Nanobody design against a DUF6694 family lipoprotein from Alcanivorax

The target was a DUF6694 family lipoprotein from Alcanivorax, possibly a single domain of it. The site was a largely helical surface with a loop running through it, and the binder was a nanobody (VHH) of 125 residues. Nothing here was measured: the structures and the effects of all edits are predictions.

Target sequence: MKGCVRLLFMMVALWLAGCAGPRIDGTSEESLLQTIDQVRASLPEDLHSQFNEALMLVAFSQIGQEYVAATSPEELAAAAEQVRSGLDSLSANQILRQARAIRAREQKMKSRESHRETP

Starting nanobody: QVQLVESGGGSVQAGGSLRLSCAASGRTDDLFAMAWFRQAPGKERENVAVIIWFNGSTYYAESVKGRFTISRDNAKNTVYLQMNSLKPEDTAVYYCAATRGFSSSLDKPDSYDYWGQGTQVTVSS

A model of the two together, with the target as the first chain:
Amino acid sequence: MKGCVRLLFMMVALWLAGCAGPRIDGTSEESLLQTIDQVRASLPEDLHSQFNEALMLVAFSQIGQEYVAATSPEELAAAAEQVRSGLDSLSANQILRQARAIRAREQKMKSRESHRETP
Amino acid sequence: QVQLVESGGGSVQAGGSLRLSCAASGRTDDLFAMAWFRQAPGKERENVAVIIWFNGSTYYAESVKGRFTISRDNAKNTVYLQMNSLKPEDTAVYYCAATRGFSSSLDKPDSYDYWGQGTQVTVSS
């Protein structure tokens, strides 16, 4: 009896939260901020710091040059929109996975640069 | 939870310089931007400068461009405002602010989640 009730409760919780857990809603500034908090909260607390670092890495990896080049409110707004669009629909695990791929790519590039600098 | 503490305010004669500091503590690894705002008596709080935390990009209000410089020290989680060629109209309470949101309106106070207590800057003629 208790096992059946717990199973049903978990199925209802998954249904209310959607399949595969909560996702980023990047369609507005407000929805982005709220859903980042929800997505972070879906992870164990000991992963929150790792998630925060991953979030920033993913957010800026696709558009970092536009933010560096932004010199006006209009350019900054366009870069912010690209960040929101790039995060939209991502889950916590997708963000963590993308960050791992970015770090691996950066480490590979760093290794290649080090070998070139040693004639 | 981020705590912001400003320092470096004071009185100076016109043409002088001051450097403000804002130390950030708590969870700072997911900050998107930090900024300086100022508020003179009877006026609305206005943006002075913004720095994007991840890549160091900066934005300045037109009234301070060329005179003020925002910068950061990631090792200390600290943002600075170097204020040169100060004018009496720069007299205000200066506030440090921070946000985790990827806002398109980083010049607006409503885009910032965390605020310091403010530090007074007084520029006399």

Residues are numbered sequentially along each chain, without an antibody numbering scheme. The target's helices supplied nonpolar residues such as L32, I36, M56, F60, L76 and V83, along with the charged E29, R40, E53 and R84, while the loop included Y67 through S72. Each candidate was built on the best design so far, called the incumbent, and compared with it. All edits were to the nanobody.

Candidate 1. F32L, in CDR1, was expected to leave affinity about the same. The original phenylalanine rested against the target's F60. Leucine keeps the hydrophobic character without the ring and may have been an adequate substitute, but the candidate could not be placed reliably on the target, so its contacts were unknown. The starting design remained the incumbent.

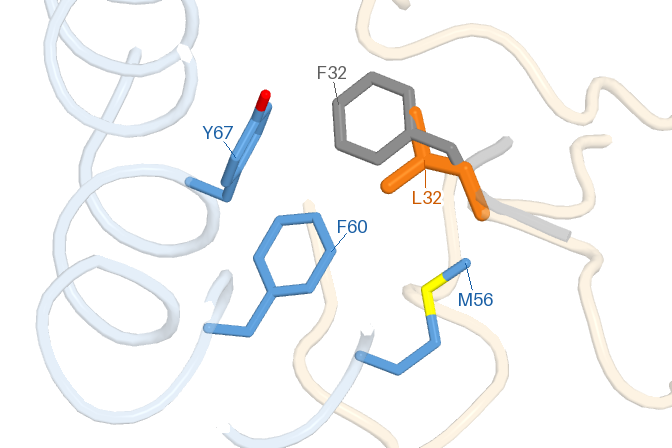
F32L near target M56, F60 and Y67, with the old side chain in gray, the new one in orange and the target's residues in blue. Throughout, dashed lines are the polar contacts of just the one model drawn; the text counts only contacts that most of the models share.

Candidate 2. For L31Y, also in CDR1, the predicted effect was neutral. The leucine only grazed target M56, and the tyrosine version gave no dependable model of the complex. A position so marginal to the interface may have had room for a larger side chain while offering it little to do. The edit was not kept.

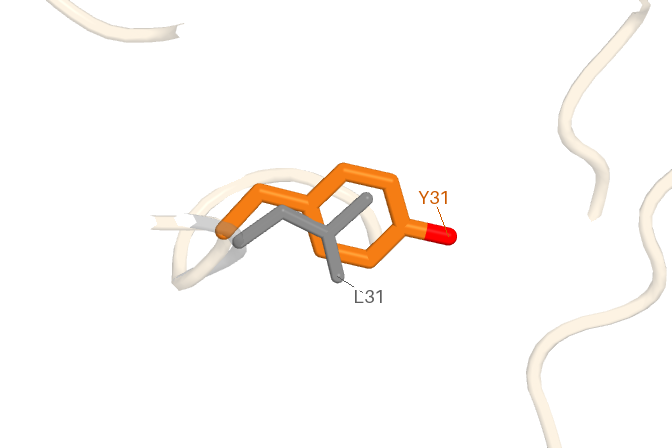
L31Y, with no target residue close enough to be drawn.

Candidate 3. D30N was expected neither to help nor to hurt. This CDR1 aspartate formed a salt bridge with target R40 and lay against target N52. Asparagine has nearly the same shape but no charge, so the result suggested that the salt bridge contributed little, as is common for ion pairs exposed to water. The candidate's own binding geometry was uncertain, and D30 stayed.

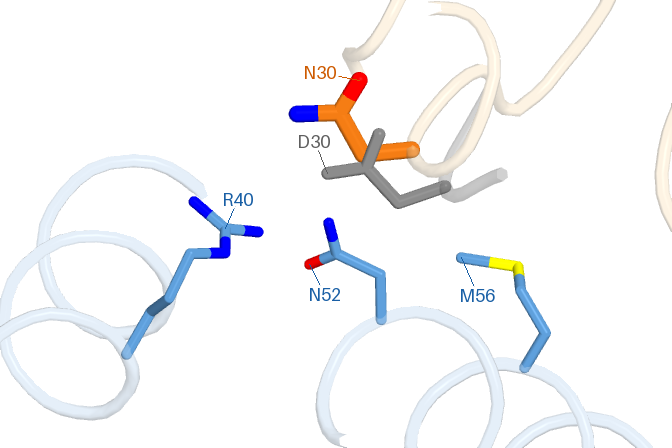
D30N beside target R40, N52 and M56.

Candidate 4. F102Q, in CDR3, was expected to reduce affinity. The phenylalanine sat in a hydrophobic pocket lined by target L32, I36, M56, A59, V83 and L87, and its backbone made a hydrogen bond to target R84. No trustworthy pose emerged for the glutamine version. A flexible, polar amide would probably fill such a pocket poorly and find few hydrogen-bond partners in it. The edit was discarded.

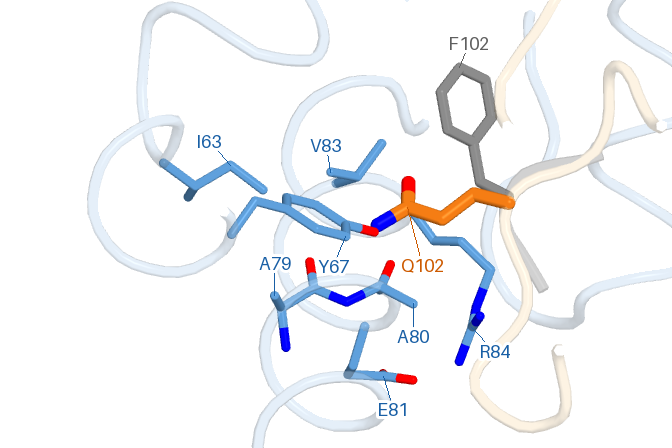
F102Q laid onto the earlier design's pose, with target residues including Y67, A80, V83 and R84.

Candidate 5. D30G, S103G and S104G together had a predicted effect of roughly zero. Besides removing the aspartate that paired with target R40, they stripped the hydroxyls from the CDR3 serines that hydrogen-bonded to target E29. Nanobody S104 had also touched target A77 and bonded to E29 through its backbone, which glycine could in principle still do. The new contacts were unresolved. These polar side chains appeared dispensable as a group, although opposing effects could have cancelled, and the incumbent was unchanged.

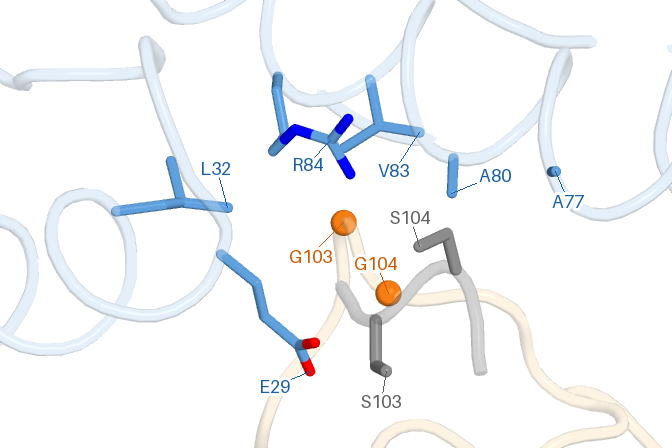
S103G and S104G among target E29, L32, A77, A80, V83 and R84.

Candidate 6. F32Y was expected to enhance affinity. Tyrosine preserved the packing against target F60 and added a hydrogen bond to target Y67. Elsewhere, nanobody S57 settled against target V68 and nanobody D107 against target P73, while nanobody S103 lost its bond to target E29. Since leucine at position 32 had made no difference, the benefit plausibly came from adding a polar group at the edge of a nonpolar contact. This candidate became the incumbent.

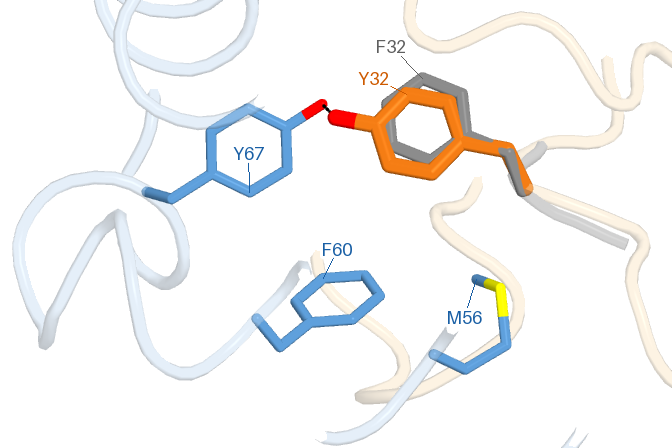
F32Y next to target M56, F60 and Y67.

Candidate 7. R100M, in CDR3, was expected to hurt badly. The arginine made only glancing contact with target L33, and the methionine version could not be positioned with confidence. So little contact did not explain so large a loss. The arginine may have supported the shape of CDR3 or contributed through its charge, and it was retained.

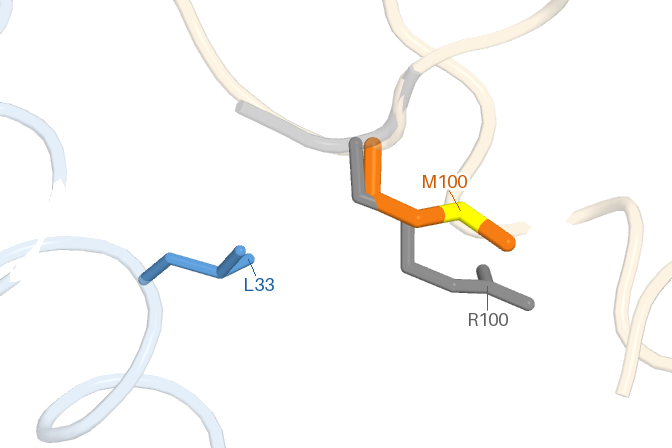
R100M laid onto the earlier design's pose, near target L33.

Candidate 8. The predicted effect of F54R, in CDR2, was positive. Arginine lay across target M56, L57 and F60 just as phenylalanine had, although nanobody S57 lost its packing with target V68. The long aliphatic stem of arginine can cover a hydrophobic surface while its charged tip stays in water. The nearby acidic E53 of the target may have favored that charge, though no salt bridge was evident at this stage. The new incumbent carried F32Y and F54R.

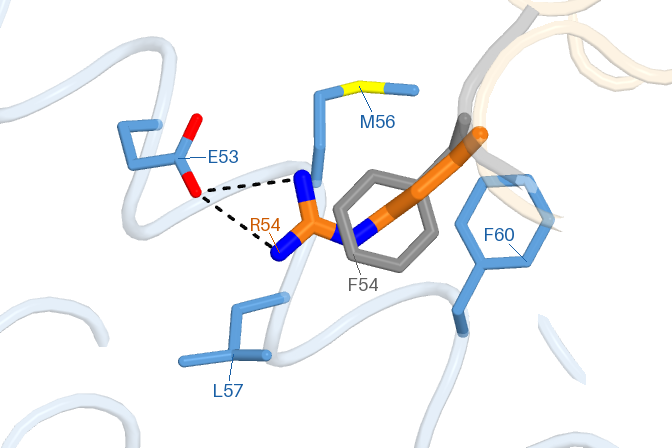
F54R alongside target E53, M56, L57 and F60.

Candidate 9. With F102V, a large drop in affinity was expected. The ring being replaced reached target L32, I36, M56, A59 and V83, and no reliable complex was obtained without it. Valine is hydrophobic but short and branched close to the backbone, so it probably left much of the pocket empty. Taken with the glutamine result, this suggested that the pocket needed size and shape as well as nonpolar character. F102 stayed.

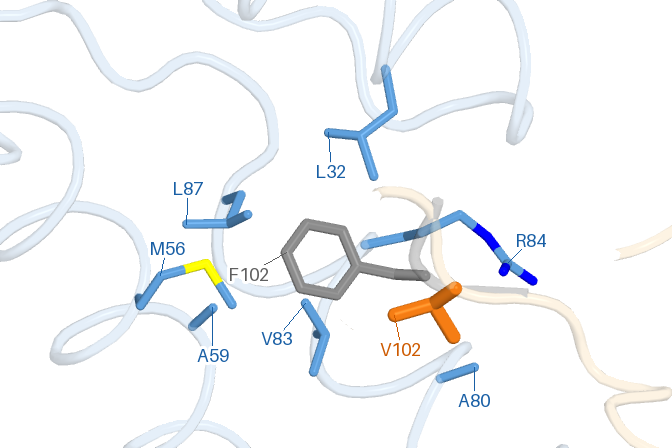
F102V laid onto the earlier design's pose, with target L32, M56, A59, V83 and L87 among the residues drawn.

Candidate 10. R54Y, F102P and S104I were combined, and the predicted effect was strongly negative. In the incumbent, R54 covered target M56, L57 and F60, F102 occupied the pocket, and S104 touched target A77 and hydrogen-bonded to target E29 and R84. Where the replacements would sit was unclear. Proline, which lacks the reach of phenylalanine and constrains the backbone, was a likely contributor given the other results at 102, but the loss could not be assigned to any single edit. None was carried forward.

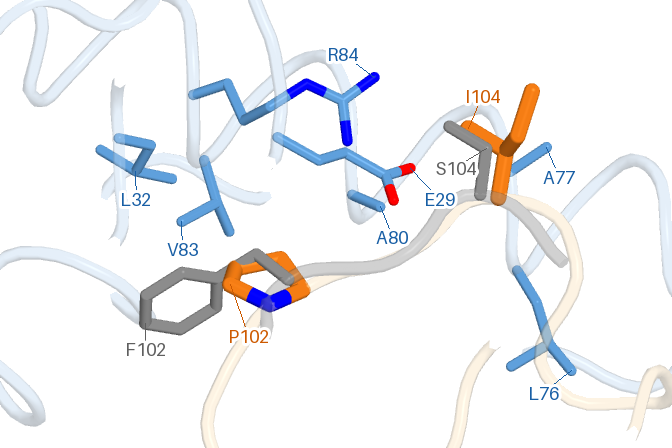
F102P and S104I laid onto the earlier design's pose, near target E29, L32, A77, V83 and R84.

Candidate 11. S104N on its own was expected to reduce affinity sharply. The serine nestled against target A77, with a backbone hydrogen bond to target E29 and another bond to target R84, whereas the asparagine version had no well-defined pose. Glycine had been tolerated here as part of candidate 5, so lack of room for a larger side chain seemed a better explanation than loss of the hydroxyl. The serine was kept.

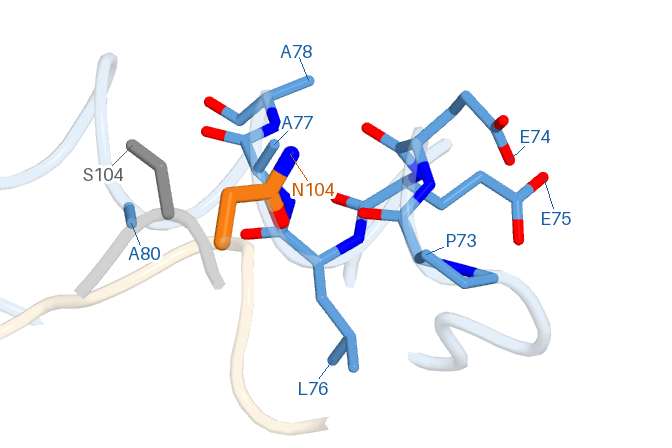
S104N laid onto the earlier design's pose, near target residues including P73, L76, A77 and A80.

Candidate 12. No real change in affinity was expected from D110E, in CDR3. Neither the aspartate nor the glutamate made lasting contact with the target. Lengthening a side chain away from the interface while keeping its charge would usually matter little, and the incumbent stood.

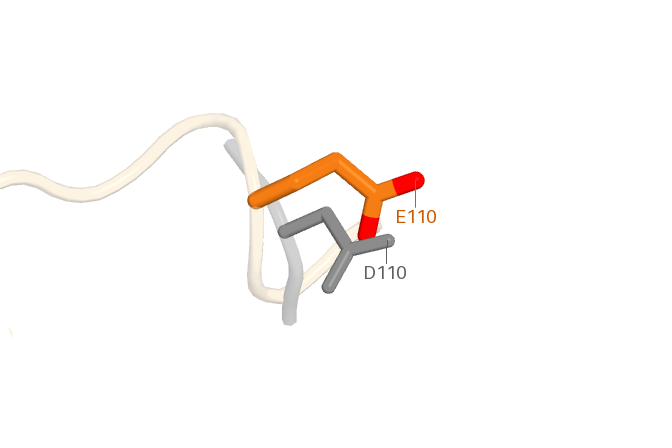
D110E, with no target residue near enough to appear.

Candidate 13. W53T, in CDR2, was expected to help a great deal. The tryptophan had no persistent contact with the target, and the threonine merely brushed target F60. Elsewhere, nanobody F102 regained its packing with target L87, while nanobody R54 lost contact with target L57. The threonine's own contact was too light to account for the gain. Removing a bulky ring may instead have let the loops seat better. W53T joined F32Y and F54R in the incumbent.

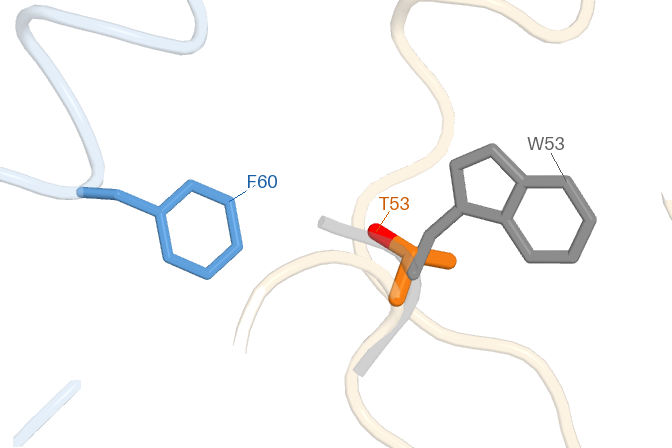
W53T near target F60.

Candidate 14. For L31I the predicted effect was negative. Both side chains just skimmed target M56, so the contacts offered no explanation. Isoleucine branches at the beta carbon, unlike leucine and the tolerated tyrosine, and may have suited the CDR1 backbone less well. L31 remained.

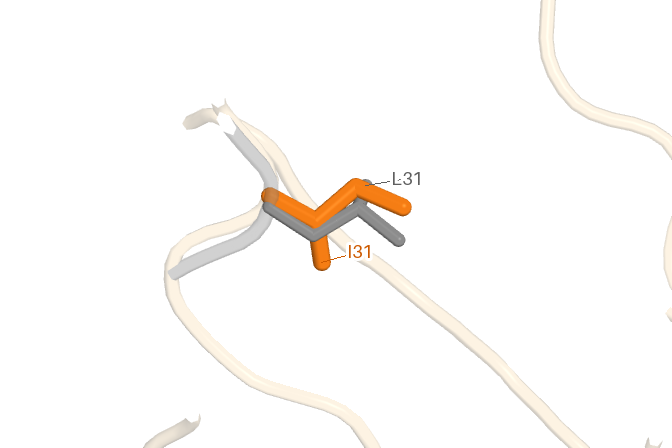
L31I, with no target residue within drawing distance.

Candidate 15. I52L, Y59L and D110E, made together, were expected to enhance affinity. In CDR2, the leucine at 52 kept isoleucine's packing on target F60 and L76, and the leucine at 59 kept tyrosine's packing on target S72, P73 and L76. Nanobody E110 stayed clear of the target. The gains appeared at other positions: nanobody Y32 reached target M56, nanobody G56 formed a backbone-to-backbone hydrogen bond with target V68, and nanobody S57 bonded to the backbone of target Y67. The leucines may have let CDR2 lie closer to the target's loop. D110E had been neutral alone on an earlier incumbent, which pointed toward them, but neither was tested separately. All three edits entered the incumbent.

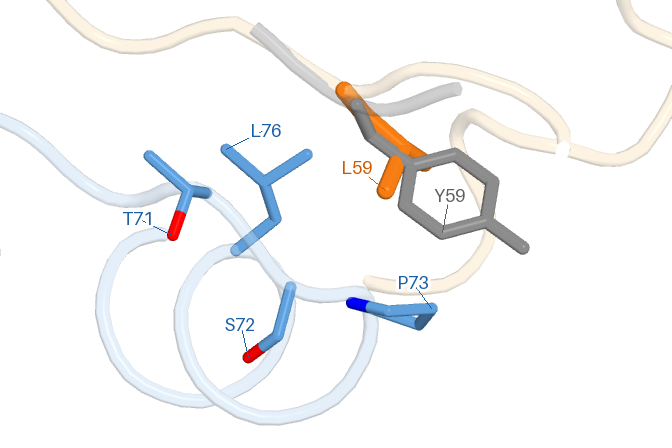
Y59L beside target T71, S72, P73 and L76.

Candidate 16. T53Y was expected to hurt severely. The threonine had only light contact with target M56 and F60, and the tyrosine version yielded no convincing placement. With both tryptophan and tyrosine faring much worse than threonine, a large aromatic side chain at 53 probably interfered with the shape or seating of CDR2. The edit was dropped.

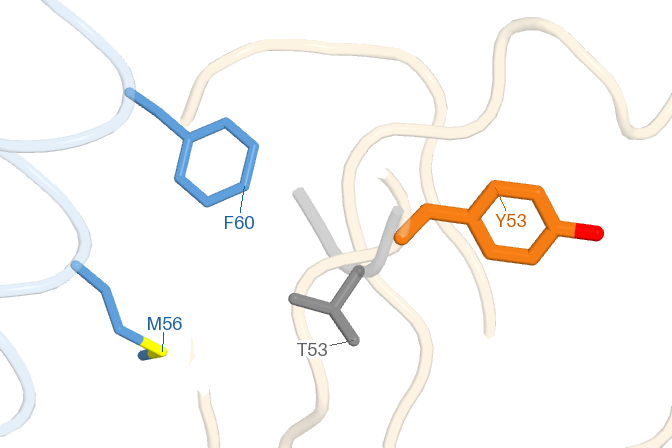
T53Y near target M56 and F60.

The best design overall was candidate 15, which carried F32Y, I52L, W53T, F54R, Y59L and D110E. It was expected to bind far more strongly than the starting nanobody, and its interface was modelled with confidence.

Final nanobody: QVQLVESGGGSVQAGGSLRLSCAASGRTDDLYAMAWFRQAPGKERENVAVILTRNGSTLYAESVKGRFTISRDNAKNTVYLQMNSLKPEDTAVYYCAATRGFSSSLDKPESYDYWGQGTQVTVSS

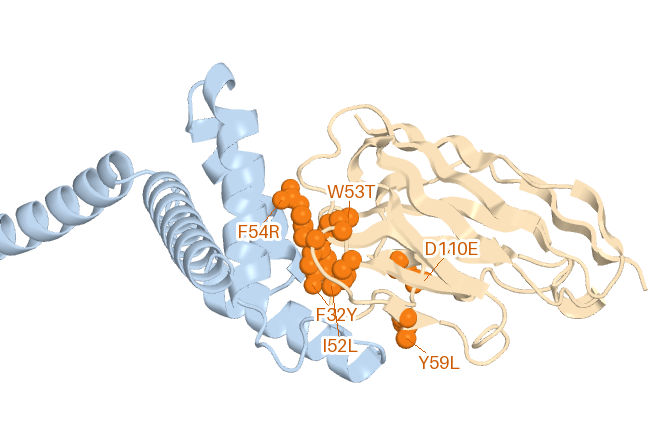
The whole final complex, with the target in pale blue, the nanobody in pale orange and the side chains that differ from the start as orange spheres.

The predictions favored a binder anchored by a large aromatic side chain at CDR3 position 102, in the target pocket formed by L32, I36, M56, A59, V83 and L87. Beside it, they favored a small residue at nanobody position 104, where serine fitted against target A77 and bonded to target E29.

Around target M56 and F60, the preferred side chains combined a nonpolar body with a polar tip. Nanobody Y32 and R54 both covered this patch, and in the final model R54 also formed a salt bridge with target E53, although the earlier bond from Y32 to target Y67 was no longer evident. In CDR2, the predictions favored a small residue at 53 and, as a pair, leucines at 52 and 59 against target L76. Between them, nanobody residues 55 to 58 hydrogen-bonded to the target's backbone at Y67, V68 and A70. The salt bridge from nanobody D30 to target R40 persisted but appeared optional.

On the nanobody, the predictions argued against smaller or polar replacements at 102, bulky rings at 53, asparagine at 104, isoleucine at 31 and methionine in place of R100. Positions 31, 53 and 100 scarcely touched the target, so a sparse set of contacts was no assurance that a residue could be changed freely.